User: Which surface of the target, a ribbon-helix-helix CopG domain-containing protein, is the site for this 94-residue minibinder?

Target: MSEVTFTFRVDEALKNQFATAAKKRDRTGAQLLRDFMREFVRQQEEAAEHDAWFRRQVQIGLDSANAGNLIPAAEVEARFAAKRAATRRRLDASAE

Starting binder: SFGKELLEIAIKDKESFAEKVIDVLKKRGLKINEEKVRRIIKYILDYYGDLKNPNVAEIFYSLLESSAKNDEELKVASILADFFYSLVIALRSQ

The two are predicted to dock like this:
């Protein structure tokens, strides 16, 4: 396994405060920074995957509509109203 | 009306529309990924003229709610759906 050094400038006061806070939790600053870097990368990857998925689903739906696979407007509006009502009931039920 | 107000904002400046939606979400104390929400809003607004078609609008409504993985995300999706429903109503009344 290969490791490399990542170096950056930081205010001395901030560095000391960070190191002190990490030690109180039985961690090193390096451990906390590595955890942050992993989570940051994971979040960027998830966002990109969701964006790609969302765009693909939109395109599939548009292609289907353009091919003539259409639902009458009144039925679409009824489906939306029913879905909205169901979502509101679920959110109300989960409120405590 | 609120839907007409949203339409005027969306026509004039997609960024302003997105910021209004984000402000509402934040005022409700919801934990949001602002960058992700902003991208989704602007992407949907790229189909602005197509939203008059109920079949196209329904695609976006379904995706907003079906992509929610938990109640927090569902609350966000519900609010987004309300904003876009209001916009669609305003578009169809032109």

Expert: The site spans helices and a short loop in the target's C-terminal half, though the starting binder has no reliable placement. The structures and each edit's effects are computed, not measured. Every mutant is compared with the reference, the best design so far. Edited residues are the binder's, and the residues they touch are the target's.

User: If the start acquires I40L/D82R, in helices 3 and 5, which way does binding move?

Expert: Downward, the prediction says. Neither design docks reliably, so contacts cannot explain it.

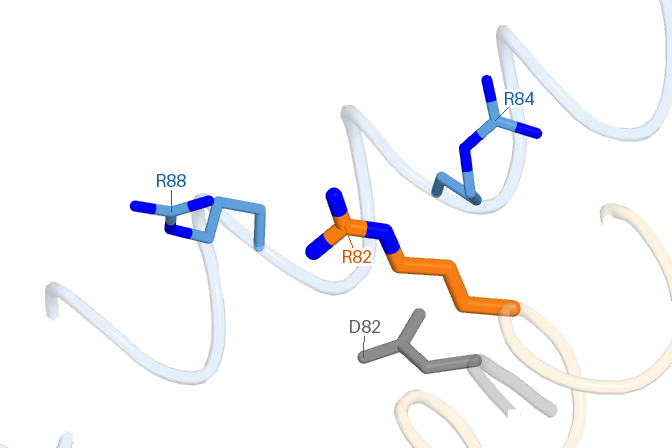
D82R is shown near target R84 and R88, with the old side chain gray, the new orange and target residues blue. Dashes in these pictures mark polar contacts in a single prediction; a bond that most other predictions lack is treated as absent in the text.

User: Is K27E/E35R/Y43E, in helices 2 and 3, better, worse or the same?

Expert: Predicted binding is worse, again without a trustworthy pose to interpret.

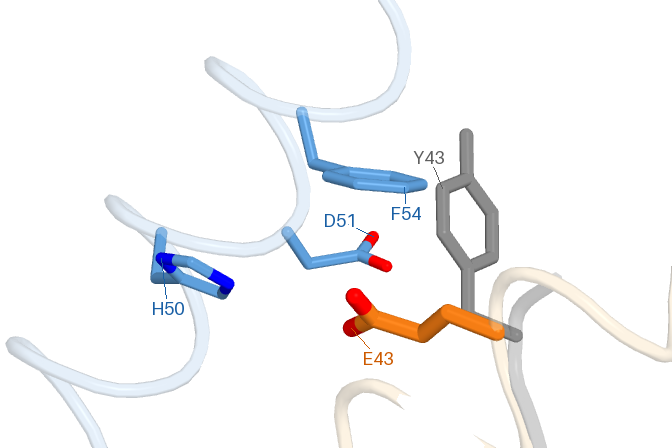
Y43E is shown near target H50, D51 and F54, with the old binder overlaid on the new pose.

User: Is E58L/L64I, in helix 4, expected to increase affinity?

Expert: Yes, a large increase is expected, and this becomes the reference. The binder now has a defined pose, with L58 against target R79, F80 and K83, and I64 grazing F54. Leucine plausibly suits the aromatic ring and the hydrocarbon stems of the basic residues, though neither edit is tested alone.

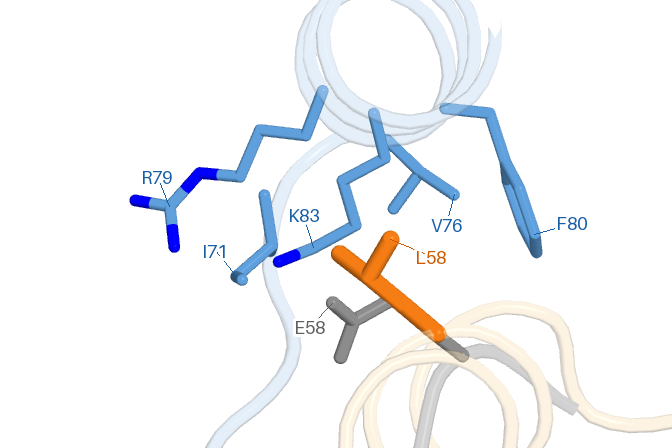
E58L is shown near target R79, F80 and K83.

User: Binder R39 touches A47 and hydrogen-bonds to H50, P54 meets V76, and L63 lies against W53, F54, Q57 and V58. Does R39Y/P54L/L63F make the binder less sticky?

Expert: Yes, far less in the prediction, and the pose becomes uncertain. Phenylalanine may crowd the target's aromatics, or losing proline may disturb helix 4.

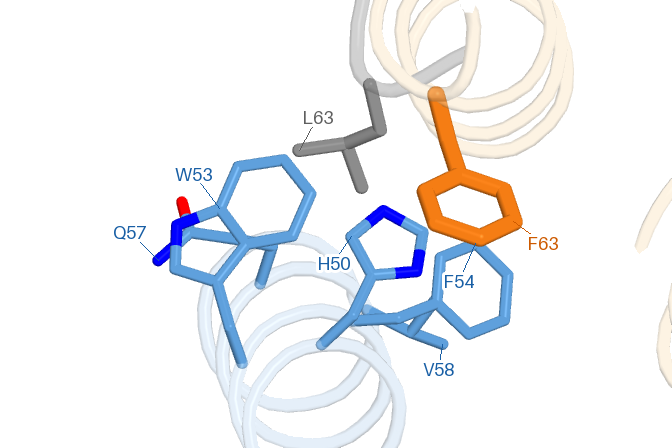
L63F is shown near target W53, F54, Q57 and V58.

User: Binder loop residues L30 and I32 make no lasting contact, while V56 in helix 4 touches L62. Where would L30V/I32V/V56L take binding?

Expert: Sharply downward, as modelled. L56 still meets L62, but binder R39 loses its hydrogen bond to H50. The contacts explain little, and altered packing within the binder may contribute.

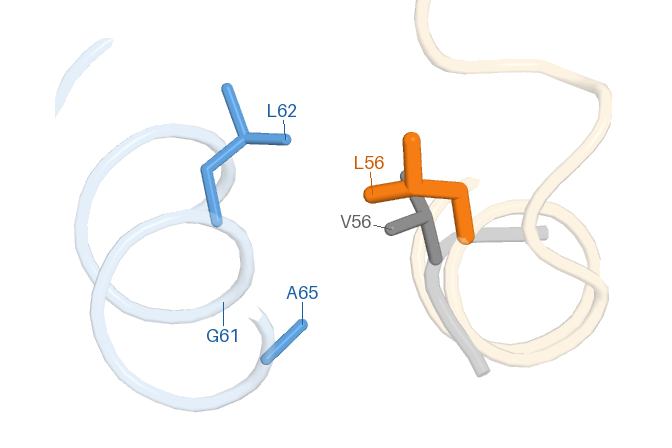
V56L is shown near target G61, L62 and A65.

User: Binder A57 touches F80, E65 hydrogen-bonds to T87, and loop residue K69 pairs with E46 near the like-charged R42. How does A57F/E65W/K69W compare?

Expert: It is predicted to be far worse. F57 keeps F80 and W65 meets K83 and T87, but W69 loses the salt bridge. Binder L58 and Y61 also shed contacts, suggesting that the bulky rings displace helix 4.

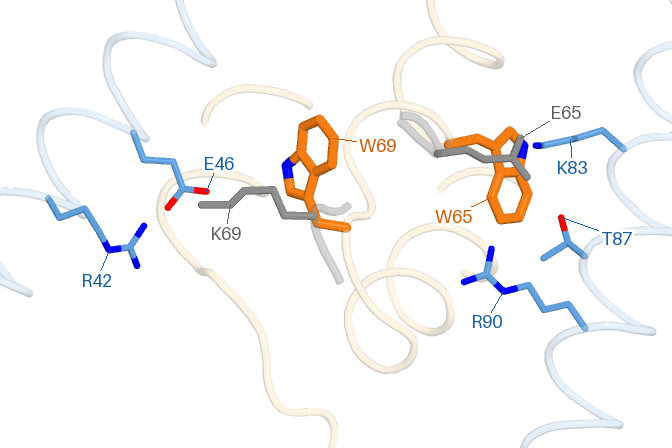
E65W and K69W are shown with target R42, E46, K83 and T87.

User: Binder Y47 rests on V58 and L62, N55 touches L70 and I71 and hydrogen-bonds to the latter's backbone, and S78 grazes T87 and L91. Should Y47I/N55D/S78N raise affinity?

Expert: No, a large decrease is expected, with no dependable pose. Aspartate lacks asparagine's side-chain hydrogen-bond donor and isoleucine lacks tyrosine's reach, so either could matter.

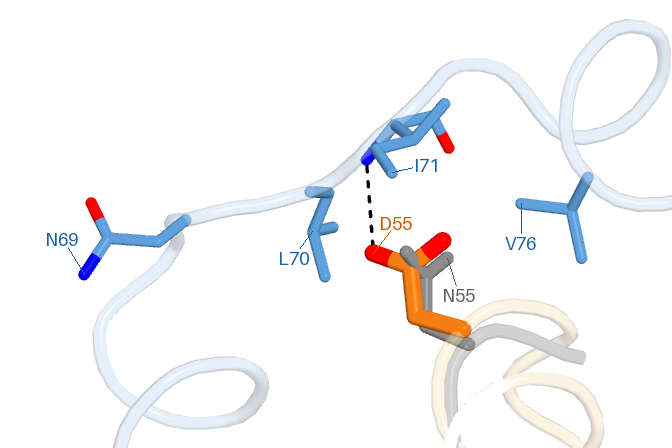
N55D is shown near target N69, L70 and I71.

User: K36L/Y47A/K75S changes that tyrosine, the noncontacting K36, and K75, which brushes L91 and S94. Is stickiness lost?

Expert: Yes, a large loss is predicted. S75 touches L91, but neither L36 nor A47 holds a contact, and binder Y43 leaves R55. Alanine probably leaves the target's hydrophobic V58 and L62 less covered.

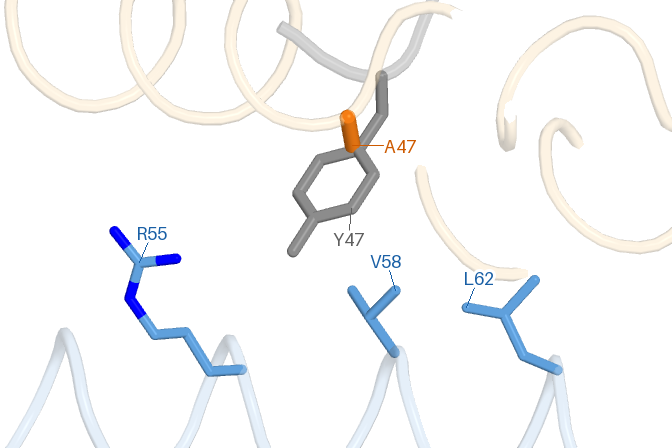
Y47A is shown near target R55, V58 and L62.

User: Binder Y61 lies against F80, K83 and R84. Which way does binding go with Y47V/Y61T/E65Q, which also alters the partners of target V58, L62 and T87?

Expert: Steeply down in the prediction, leaving no reliable placement. Replacing two broad rings with short branched side chains likely removes too much packing surface.

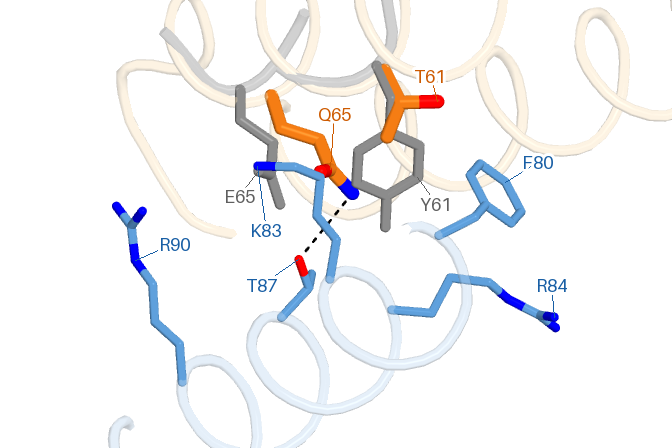
Y61T and E65Q are shown near target F80, K83, R84 and T87.

User: Binder D50 touches L62, while N55 and E65 hydrogen-bond to I71 and T87. Is D50S/N55M/E65I better, worse or the same?

Expert: Far worse, as computed. S50 only skims L62, and M55 and I65 touch their partners without hydrogen bonds. Binder R39 also loses its bond to H50. Nonpolar contact seems a poor substitute for these polar links.

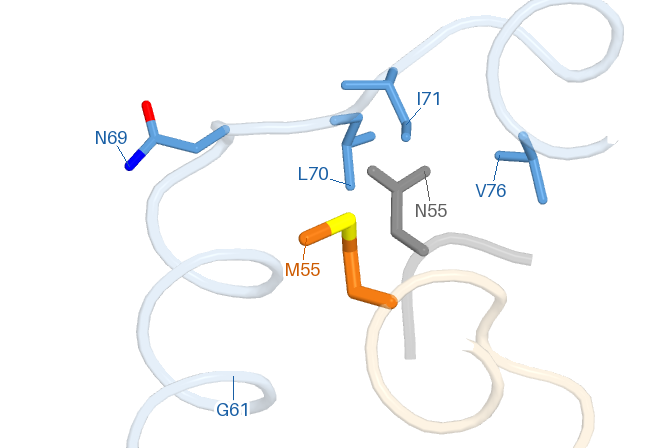
N55M is shown near target N69, L70 and I71.

User: Binder R39 and S67 both hydrogen-bond to H50, and L74 in helix 5 touches R90. Is a gain expected from R39V/S67W/L74Y?

Expert: No, predicted affinity is about the same, so the reference stays. V39 and W67 disengage, while Y74 spans T87, R90 and L91. Binder N55 shifts along the target loop, and L58 loses F80 and K83. Gains and losses may cancel.

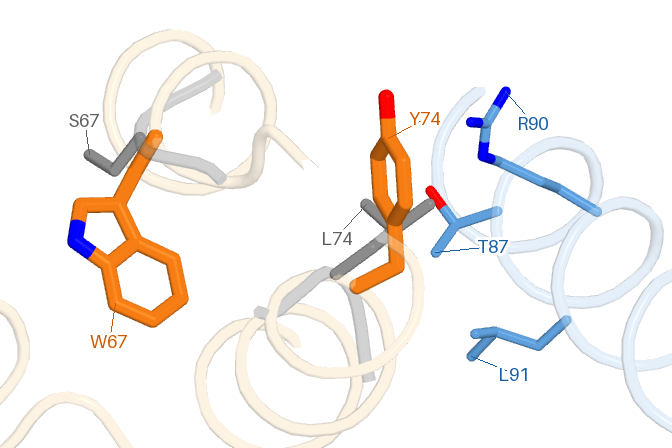
L74Y and S67W are shown with target T87, R90 and L91, with the old binder overlaid on the new pose.

User: Binder L58 sits against R79, F80 and K83, and K75 brushes L91 and S94. Is L58F/K75F less sticky?

Expert: Yes, it is modelled as less sticky. F58 keeps those three partners and F75 meets L91, but binder S62 loses its hydrogen bond to K83. A rigid ring may fit position 58 less well than leucine.

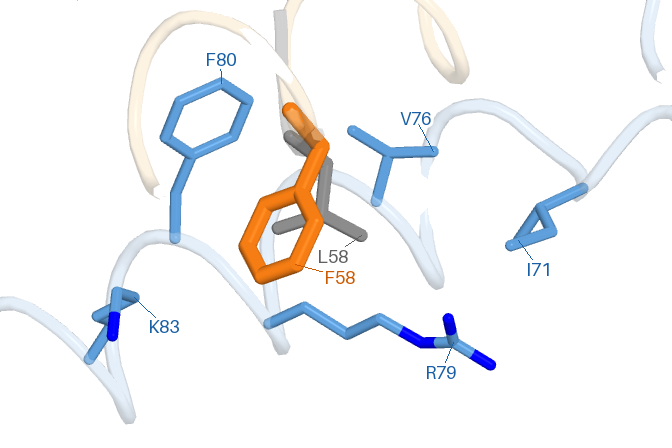
L58F is shown near target R79, F80 and K83.

User: Binder S62 and E65 hydrogen-bond to K83 and T87, and L74 touches R90. Where would S62H/E65N/L74T move binding?

Expert: Far downward, by prediction. T74 touches R90 and L91, but H62 disengages, N65 scarcely reaches T87, and binder R39 loses its bond to H50. The hydrogen bonds probably depend on side-chain length and shape as well as polarity.

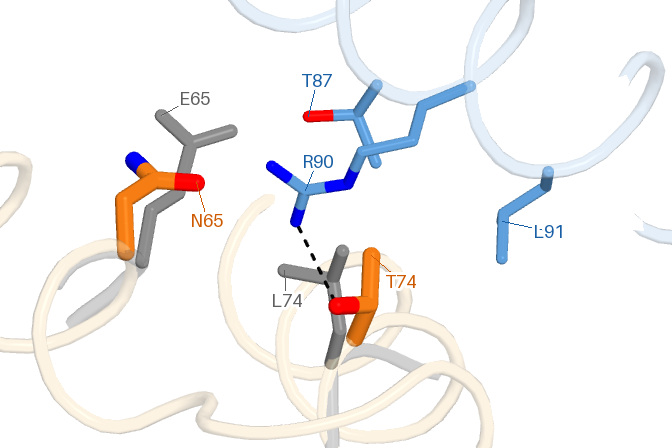
L74T and E65N are shown near target T87, R90 and L91, with the old binder overlaid on the new pose.

User: Binder I11 in helix 1 has no steady contact. In helix 3, Y43 touches D51, F54 and R55, hydrogen-bonding to D51, and D50 meets L62. How does I11K/Y43I/D50Y compare?

Expert: It is predicted to bind better and becomes the reference. I43 keeps all three partners without the hydrogen bond, Y50 rests on L62, and K11 stays off the target. Binder K36 and R39 gain packing against H50, and R39 against D51. The smaller isoleucine may let helix 3 settle closer, while tyrosine should suit a leucine neighbour better than aspartate does.

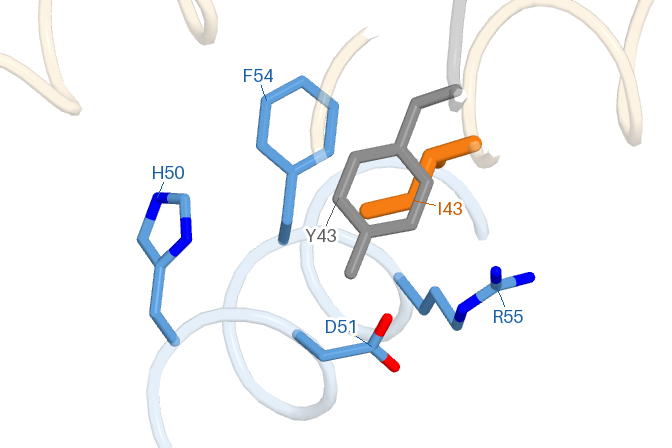
Y43I is shown near target H50, D51, F54 and R55.

User: Binder G49 has no stable contact, F60 touches F54 and V58, and L63 covers W53, F54, Q57 and V58. Should G49P/F60L/L63P increase affinity?

Expert: Yes, an increase is expected, and these edits carry forward. P49 stays off the target, L60 grazes V58, and P63 keeps W53, F54 and Q57. Elsewhere, binder I44 gains F54, P54 gains A73, and Y47 hydrogen-bonds to the backbone of R55. Smaller side chains may allow a closer fit, although proline usually strains a helix and no single edit can take the credit.

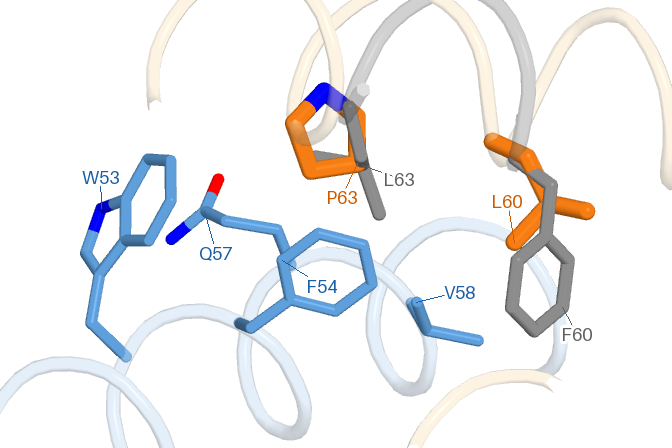
L63P and F60L are shown near target W53, F54, Q57 and V58.

User: In helix 5, binder D71 touches L91 and hydrogen-bonds to S94, while S78 skims T87. Does D71P/S78L reduce stickiness?

Expert: No, it is predicted to be about equally sticky, and the reference stays. L78 packs against R84 and T87, and binder Y61 gains R84. That may offset P71, which keeps only a packing contact with S94.

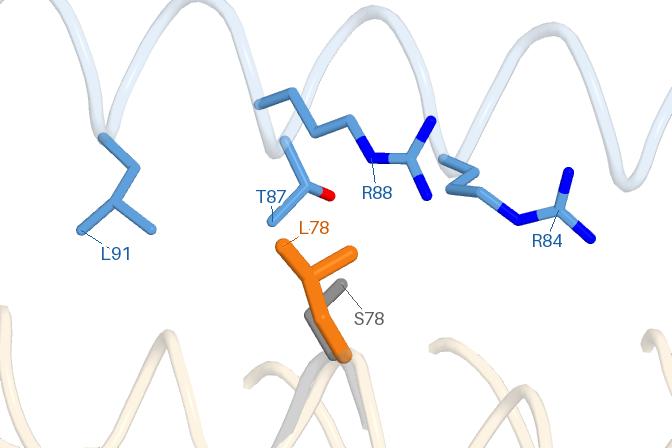
S78L is shown near target R84, T87 and L91.

User: Binder Y47 now engages R55, V58 and L62, L58 touches V76, R79, F80 and K83, and L74 meets T87 and L91. Which way would Y47F/L58F/L74F move binding?

Expert: Strongly downward, as computed. F47 keeps its packing but loses the backbone bond. F74 adds R90, which loses its salt bridge with binder E65. F58 touches only I71 and R79, again suggesting that a ring fits poorly there.

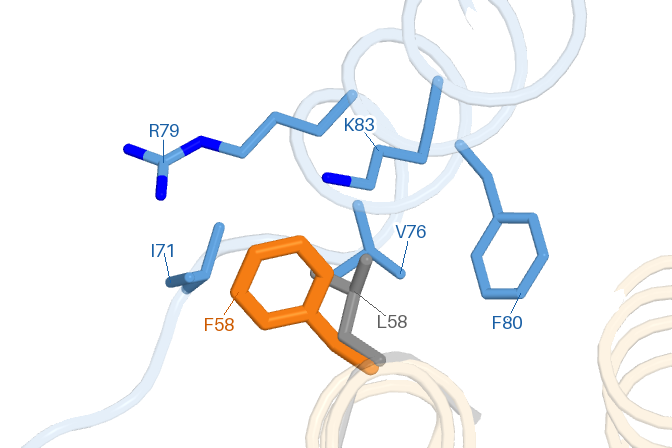
L58F is shown near target I71, V76, R79, F80 and K83.

User: Binder S66 in helix 4 touches W53. With Y47 and S78 placed as before, is Y47F/S66G/S78L better, worse or the same?

Expert: About the same in the prediction, so it is not kept. F47 holds V58 and L62, G66 just brushes W53, and L78 meets R84 and T87. Binder R39 trades H50 for a salt bridge with D51. The ring at position 47 seems to matter more than its hydroxyl.

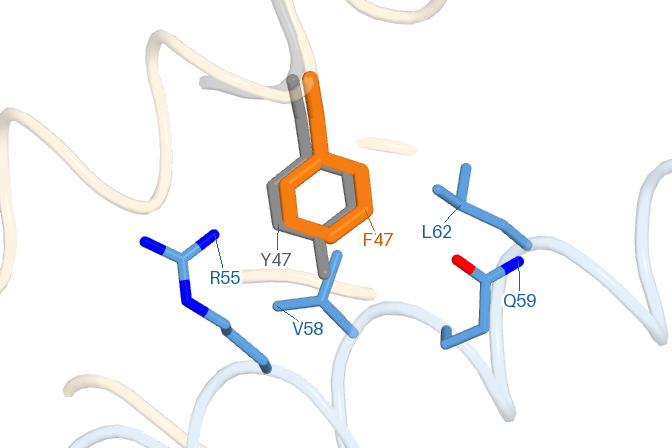
Y47F is shown near target R55, V58 and L62.

User: With binder S66 left against W53, is Y47F/S78L expected to raise affinity?

Expert: No, essentially no change is expected, and the reference stands. F47, L78 and R39 make the same contacts as in the previous mutant. The two mutants differ only at binder position 66, so that serine appears to add little here.

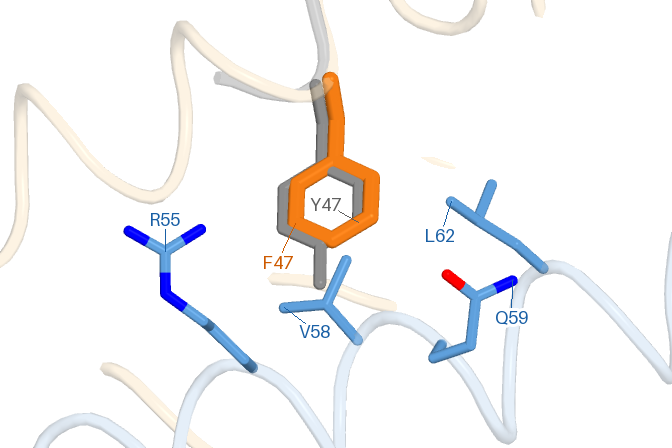
Y47F is shown with target R55, V58, Q59 and L62.

User: Which design is best overall?

Expert: The one carrying I11K/Y43I/G49P/D50Y/E58L/F60L/L63P/L64I. It has a confidently modelled interface and is predicted to bind far better than the start.

Its sequence is: SFGKELLEIAKKDKESFAEKVIDVLKKRGLKINEEKVRRIIKIILDYYPYLKNPNVALILYSPIESSAKNDEELKVASILADFFYSLVIALRSQ

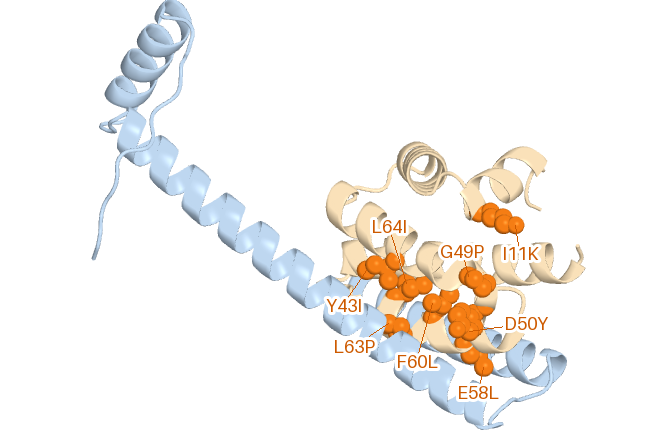
The final complex shows the target in pale blue and the binder in pale orange, with side chains that differ from the start as orange spheres.

User: What does this target want from a binder?

Expert: The predictions favor close hydrophobic packing from helices 3 and 4, though the grouped edits make each preference an inference. They point to leucine at binder position 58 against target V76, R79, F80 and K83, with tyrosine at 61 beside it. An aromatic ring at binder position 47 covers target V58 and L62, joined at L62 by tyrosine at 50. Compact nonpolar residues at binder positions 43, 60, 63 and 64 suit the surface around target F54 and V58.

They also favor keeping two polar links: binder N55 to the backbone of target I71, and binder E65 to target T87 and R90. Binder positions 66, 71 and 78 look more tolerant. The changes to avoid are phenylalanine at 58, short side chains at 47 or 61, replacing N55 or E65, and added bulk at 56, 57 or 63, all of which appear only in mutants with weaker predicted binding.